# Side-chain swaps in a nanobody against a pyridoxal-5'-phosphate-dependent protein

The target was pyridoxal-5'-phosphate-dependent protein subunit beta from Enterobacterales.

Target sequence, possibly a single domain: MINEMMKVPDGATVAAMLRLEQILGRRPGASTGTNFWGMLQVAKRLRAQGQSAALVTLLCDSGERYPDTYYNPQWVAEQIGDIQAWQRELQ

Starting nanobody, numbered sequentially rather than by an antibody scheme: QVQLVESGGGLVQAGGSLRLSCAASGSILNALKVGWYRQAPGKQRELVAAIILGDIIIYADSVKGRFTLSRDNAKNTVYLQMNSLKPEDTAVYYCNVLEYREYWGQGTQVTVSS

Co-folded model of the target and the binder:
């Protein structure tokens, strides 16, 4: 039960996928990226309220489906646009 | 420089439990990743479990519900509690920390017999 009540922009999902690839050393799938982004937003909100929680997700090893789309920088620029603002949040 | 020292590996029967520990020589609070990878003979090293960006714990699907990652910040130590072990969990388990640089432990063998 992670973020059923949260809409995640496609650019945030791509930013999360790319950041996770850097951190994990392999390409996660889009659902992992979306869940990771959503959970980070929840974690930030909890910290702002003086709280903490262990937030858990599973690594889906399905990045193989996206080499021509989410992992293609030109496709991302054309179909989604500039994702730098979301990438800065993941620093 | 961060040095990582693993312990807790060994031989265990299927269905059993082991607890791996990884003691770091310095603080790991600000690490981008703290966790465990494993590598079985002839296979690629794979993520088992990691704390990402200090808040998110990611588990490989193959260990869901059986392994629990935790850490003790005061001791700069991360733990992997492995329950319901299966022969396919047999591997060398490596502690891994990504900070400014990436650091790896020496590896500890876990062997699960049927």
């Amino acid at each position: 039960m992670i973020n059923e009540m949260m809409k995640v922009p496609d650019g945030a999902t791509v930013a999360a996928m790319l950041r996770l690839e850097q951190i994990l050393g392999r390409r996660p799938g889009a659902s992992t990226g979306t869940n990771f982004w959503g959970m980070l937003q929840v974690a930030k909100r909890l910290r702002a309220q003086g709280q903490s929680a262990a937030l858990v997700t599973l690594l889906c090893d399905s990045g193989e489906r996206y080499p021509d789309t989410y992992y293609n920088p030109q496709w991302v620029a054309e179909q989604i646009g500039d994702i730098q603002a979301w990438q800065r949040e993941l620093q | 420089q961060v040095q990582l020292v693993e312990s807790g590996g060994g031989l265990v029967q299927a269905g059993g439990s082991l607890r791996l520990s990884c003691a770091a020589s310095g603080s790991i609070l600000n690490a981008l990743k703290v966790g465990w990878y494993r590598q079985a003979p002839g296979k690629q090293r794979e993520l088992v479990a990691a704390i990402i960006l200090g808040d998110i714990i990611i588990y490989a699907d193959s260990v869901k519900g059986r392994f629990t990652l935790s850490r003790d910040n005061a001791k700069n130590t991360v733990y992997l509690q492995m329950n319901s072990l299966k022969p396919e969990d047999t591997a060398v388990y490596y502690c891994n920390v990504l900070e400014y640089r990436e650091y790896w432990g020496q590896g500890t063998q876990v062997t699960v017999s049927s």

All structures and binding effects described here, however plausible, were computed rather than measured.

Step 1. The binder received K33→Y in CDR1 and I57→W in CDR2. K33 had rested against target I23 and hydrogen-bonded to its backbone, while I57 had paired backbone to backbone with target L55 and T57. The swaps greatly weakened predicted binding, and the starting design remained the parent. No reliable complex was obtained. Either aromatic ring may have crowded the interface, but their effects could not be separated.

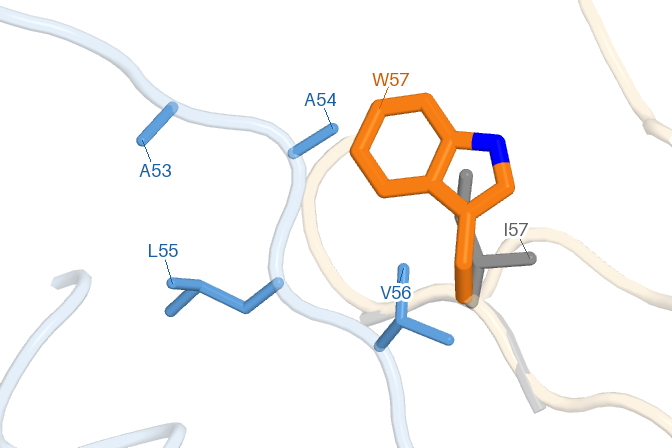
Binder I57→W overlaid on the parent's pose near target A54, L55 and V56, with the old side chain gray, the new one orange and target residues blue. These views use one predicted model apiece and draw its polar contacts as dashes; a bond that most other predictions lack is treated as absent in the text.

Step 2. D55→N replaced a CDR2 aspartate that had touched target A43 and formed a salt bridge with target R47. Predicted affinity decreased relative to the parent, and the swap was dropped. N55 made a backbone hydrogen bond with target L55 but lost the aspartate's contacts. Asparagine is similar in size but neutral, so the missing charge was the likely cause.

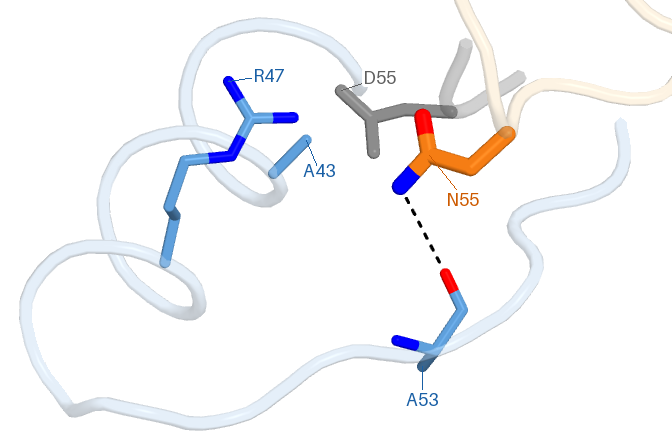
Binder D55→N with target A43, R47 and A53.

Step 3. I52→F changed a CDR2 residue that had packed against target I23 and F36. With this swap in place, the binder was predicted to bind far worse, and the parent was kept. The variant could not be placed with confidence, suggesting that the space beside these helical target residues suited an aliphatic side chain better than a larger, rigid ring.

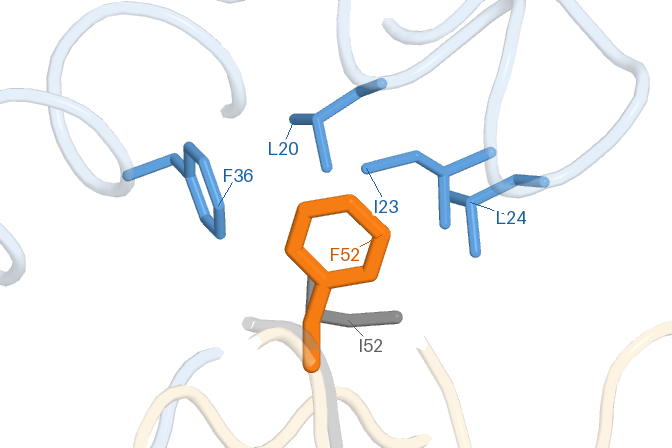
Binder I52→F overlaid on the parent's pose, with target L20, I23, L24 and F36.

Step 4. I57→T and Y59→H were combined in CDR2. The backbone of I57 had bonded to target L55 and T57, and that of Y59 to target T57 and L59, with Y59 also touching target V56. The variant's modelled grip was tighter than before, and it became the parent. The backbone pairing persisted, H59 kept the tyrosine's contacts, and binder T57 gained contact with target V56. Threonine favors extended strands and may have suited this pairing, although neither swap was tested alone.

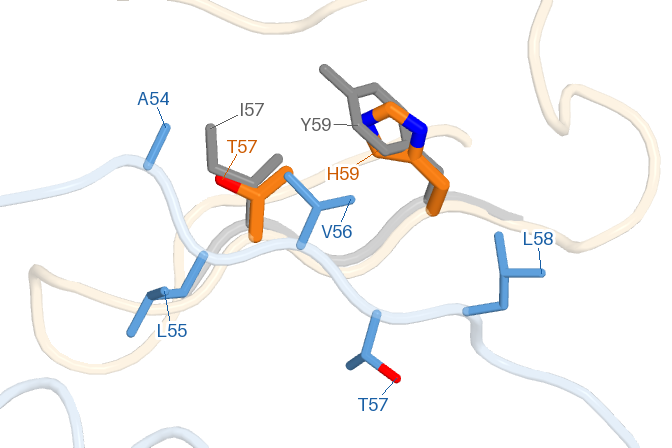
Binder I57→T and Y59→H with target L55, V56, T57 and L58.

Step 5. L32→Q altered a CDR1 leucine that had only grazed target R19 and I23. The swap left predicted binding about unchanged and was not carried forward. Q32 hydrogen-bonded to target R19, and binder I58 gained contact with target T57. A hydrogen bond at the edge of an interface competes with water, which may explain the lack of net benefit.

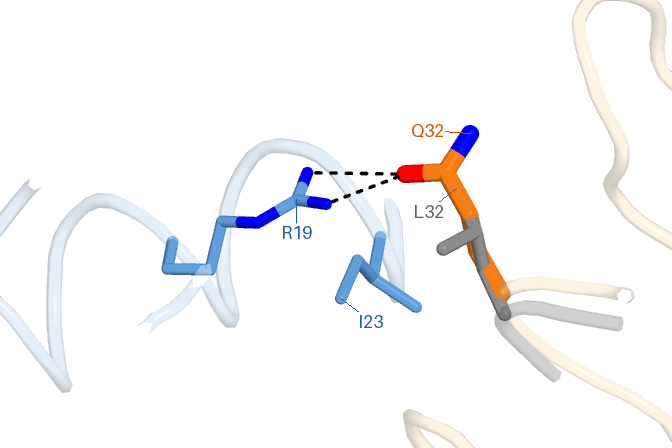
Binder L32→Q with target R19 and I23.

Step 6. L53→S replaced a CDR2 leucine that had lain against target I23 and F36. Computed affinity fell relative to the parent, which was retained. S53 made no lasting contact with the target. Elsewhere, binder L32 and L47 gained packing against target I23 and L24, respectively, while binder I56 lost target L55 and binder H59 lost target V56. Serine was probably too small and polar to cover the hydrophobic patch.

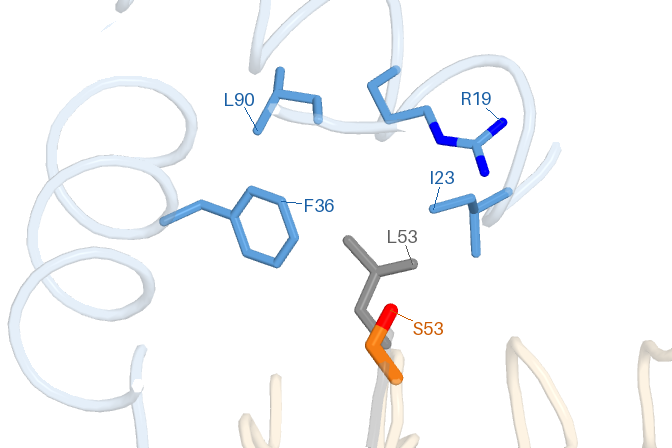
Binder L53→S with target R19, I23, F36 and L90.

Step 7. D55→W and I56→L were made together in CDR2. D55 had contacted target A43 and R47, and I56 had touched target F36, M39 and L55. With both in place, the binder was expected to bind far worse, and neither was kept. W55 lay against target M39, L40, A43 and L55, while L56 met target F36, V56 and L58. Binder I52 lost target F36, and binder H59 lost target V56. The new hydrophobic contacts apparently did not offset the lost salt bridge and rearranged packing, though each swap's share was unknown.

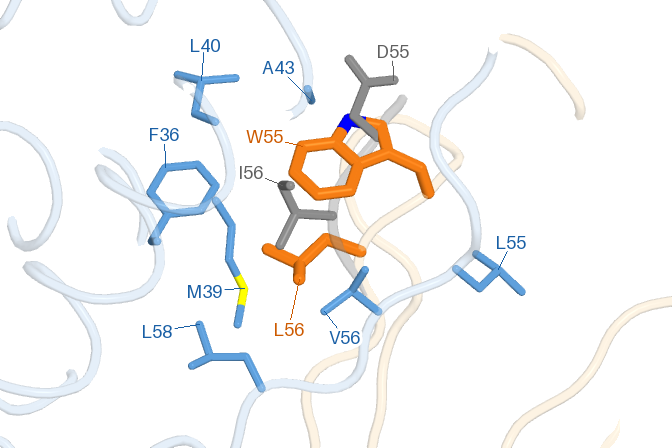
Binder D55→W and I56→L with target F36, M39, L40, A43, L55, V56 and L58.

Step 8. L32→W in CDR1 accompanied L53→M in CDR2. L32 had brushed target R19 and I23, and L53 had covered target I23 and F36. The variant's predicted grip was far looser than before, so the parent stood. No dependable binding arrangement emerged. The bulk of tryptophan or the flexibility of methionine could have been responsible.

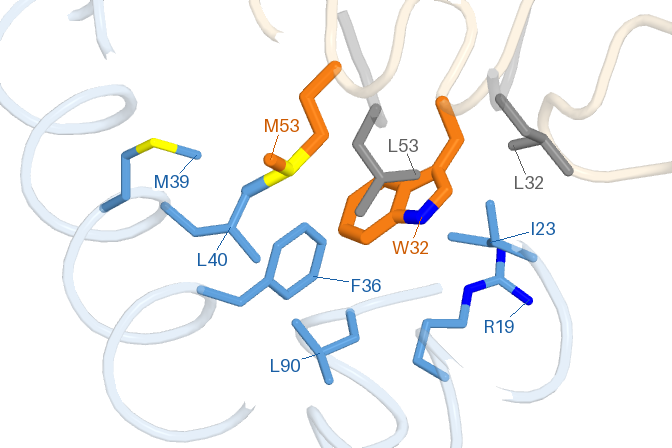
Binder L32→W and L53→M with target R19, I23, F36 and L90.

Step 9. L32→V was paired with D55→K. Binder L32 had lain at the fringe of target R19 and I23, while D55 had touched target A43 and paired with target R47. The swaps greatly weakened computed binding and were discarded. The complex was too uncertain for contacts to be assigned. Lysine would replace an attraction to R47 with repulsion, a plausible cause, although a contribution from valine could not be excluded.

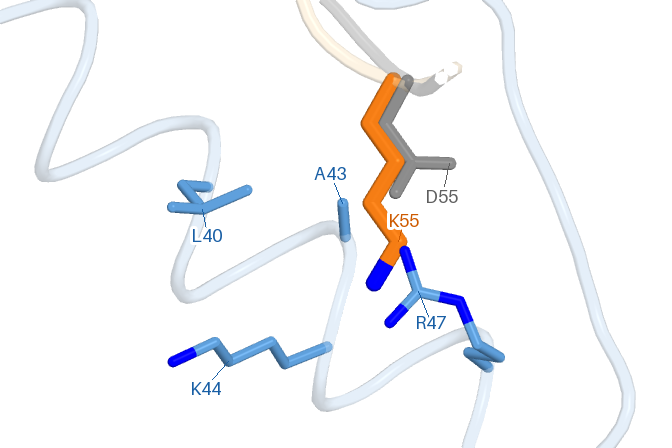
Binder D55→K overlaid on the parent's pose, with target L40, A43, K44 and R47.

Step 10. L53→F and D55→F were introduced in CDR2, where L53 had contacted target I23 and F36, and D55 target A43 and R47. Predicted affinity decreased against the parent, which stayed in place. F53 preserved the leucine's contacts, while F55 touched target L40 and A43 and made a backbone hydrogen bond with target L55. Binder L32, L47 and I58 gained contact with target I23, L24 and T57, respectively, whereas binder I56 and H59 lost target L55 and V56. Loss of the salt bridge was again a likely factor, but the effect of F53 was not isolated.

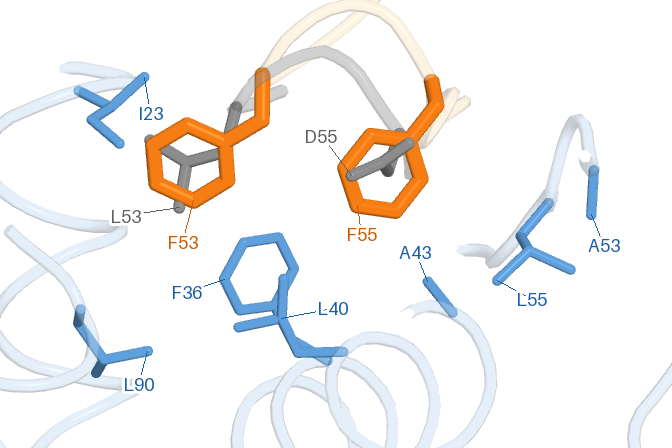
Binder L53→F and D55→F with target I23, F36, L40, A43 and L55.

Step 11. L32→W was tested alone, at the CDR1 position that had lightly touched target R19 and I23. With tryptophan there, the binder was predicted to bind far worse, and leucine was retained. No trustworthy complex was found. Since glutamine had been tolerated, size was the probable obstacle, and this swap alone could have accounted for the result of step 8.

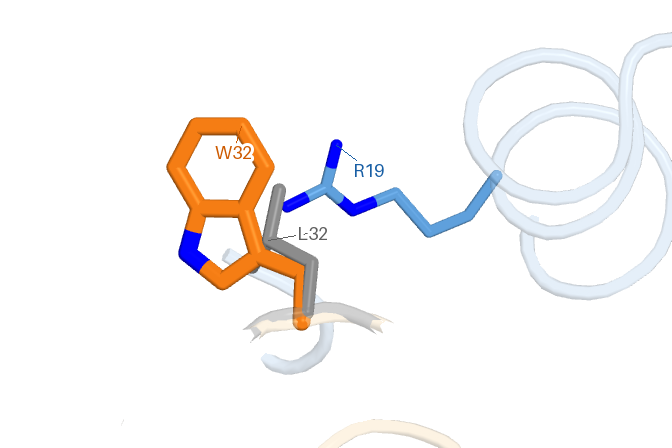
Binder L32→W overlaid on the parent's pose, with target R19.

Step 12. I52→F was combined with D55→E. Binder I52 had rested on target I23 and F36, and D55 had touched target A43 and bridged to target R47. The variant's computed grip was far looser than the parent's, and it was set aside. Its position on the target was uncertain. I52→F had behaved the same way alone in step 3, so the result revealed little about glutamate.

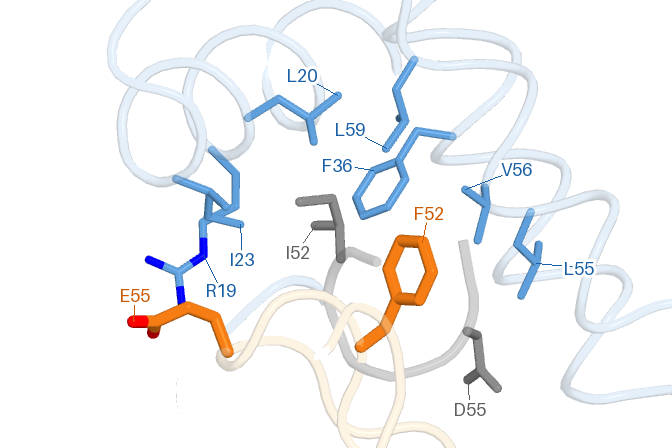
Binder I52→F and D55→E with target L20, I23, F36 and L55.

Step 13. I56→V changed the CDR2 residue that had contacted target F36, M39 and L55 in the parent. The swap strengthened predicted binding, and the variant became the new parent. Binder V56 kept target F36 and M39 and touched target L40 in place of L55. Valine retains isoleucine's β-branching with one carbon fewer and may have fitted more easily against the helix. The contacts alone did not explain the gain, since I56 had touched the same residues in the starting design.

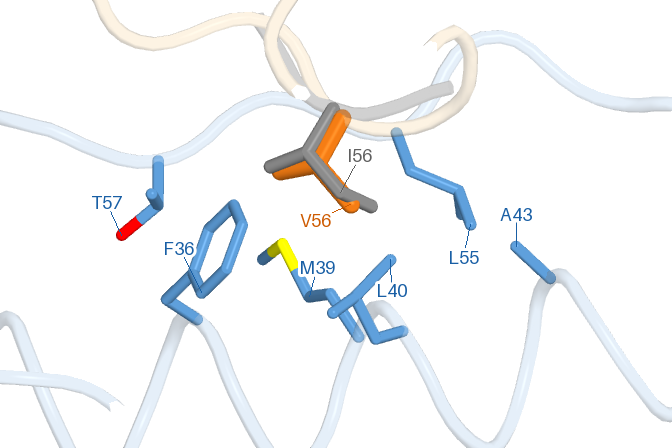
Binder I56→V with target F36, M39, L40 and L55.

Step 14. V56→W replaced the binder valine that had sat against target F36, M39 and L40. Modelled affinity dropped sharply relative to the parent, and valine was kept. The variant had no reliable placement on the target. The large indole ring probably could not fit a site where valine had outperformed isoleucine.

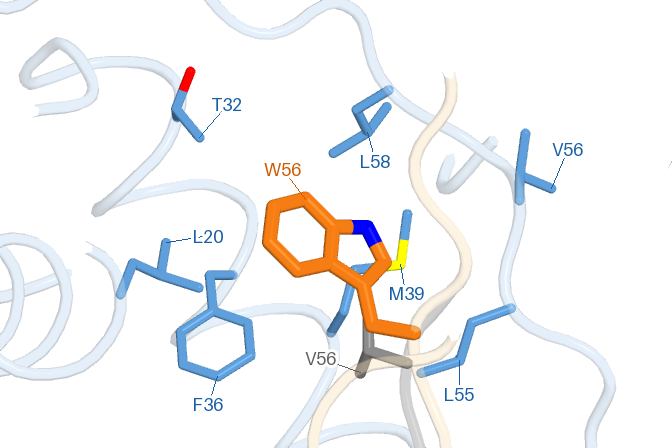
Binder V56→W with target F36, M39, L55, V56 and L58.

Step 15. D55→E was tested alone. In the parent, binder D55 had touched target L40 and A43 and formed the salt bridge with target R47. With glutamate in place, the binder was expected to bind about as well, and the parent was retained. E55 reproduced the aspartate's contacts, salt bridge included, suggesting that negative charge mattered more here than exact length.

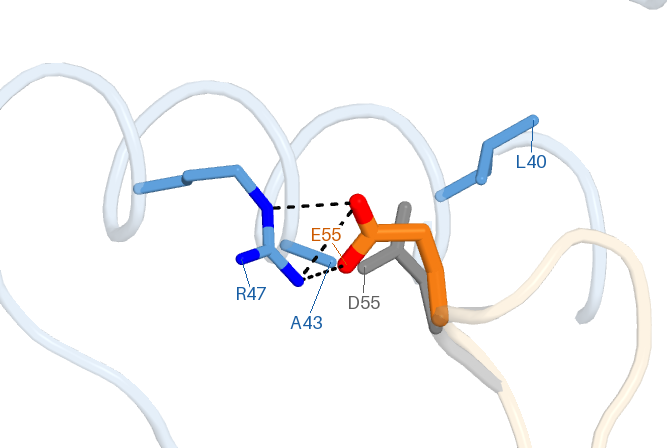
Binder D55→E with target L40, A43 and R47.

Step 16. I52→R and I58→T were made in CDR2. I52 had packed against target I23 and F36, and I58 against target L20 and L59. The variant's predicted grip was far looser than before, and neither swap was kept. No credible complex was obtained. Burying a charge at position 52 or reducing hydrophobic surface at position 58 could each have been costly, and the step did not distinguish them.

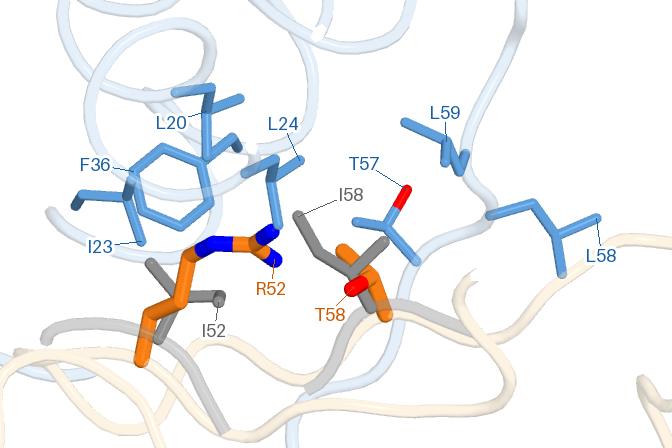
Binder I52→R and I58→T overlaid on the parent's pose, with target L20, I23, F36 and L59.

The best design overall came from step 13 and carried I56→V, I57→T and Y59→H. It was predicted to bind far better than the starting nanobody, and its interface was modelled with confidence.

Final sequence: QVQLVESGGGLVQAGGSLRLSCAASGSILNALKVGWYRQAPGKQRELVAAIILGDVTIHADSVKGRFTLSRDNAKNTVYLQMNSLKPEDTAVYYCNVLEYREYWGQGTQVTVSS

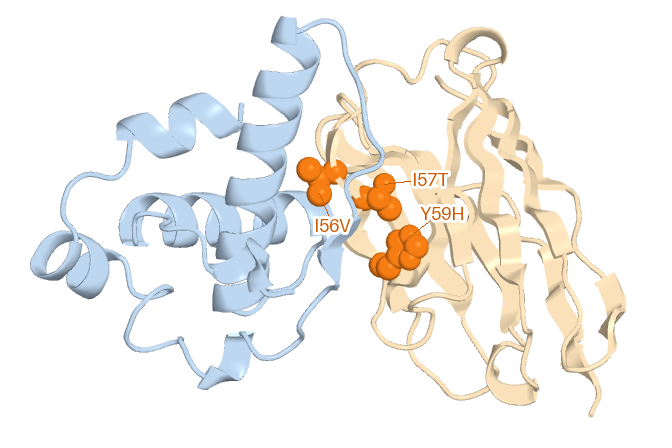
The whole final complex, with the target pale blue, the binder pale orange and the side chains that differ from the start as orange spheres.

The predictions favored a binder whose CDR2 paired with a target strand while covering the neighboring hydrophobic helices. Binder T57 and H59 made backbone hydrogen bonds along target L55, T57 and L59, and both touched target V56. Threonine and histidine were favored as a pair over isoleucine and tyrosine. Binder I58 against target L20 and L59, K64 against target L58, K33 and L98 at target I23, and Y37 at the backbone of target L24 also supported the interface, although none was varied alone.

On the helices, the predictions favored modestly sized hydrophobic side chains on the binder: isoleucine at 52 and leucine at 53 over target I23 and F36, and valine at 56 against target F36, M39 and L40. Binder position 55 did best with an acid, aspartate or glutamate, facing target R47, while peripheral position 32 accepted leucine or glutamine. The changes to avoid were large aromatic rings at binder positions 32, 52 and 56, a small polar residue at 53, and loss of the negative charge at 55. Every variant lacking that charge was predicted to bind more weakly, even when it gained other contacts.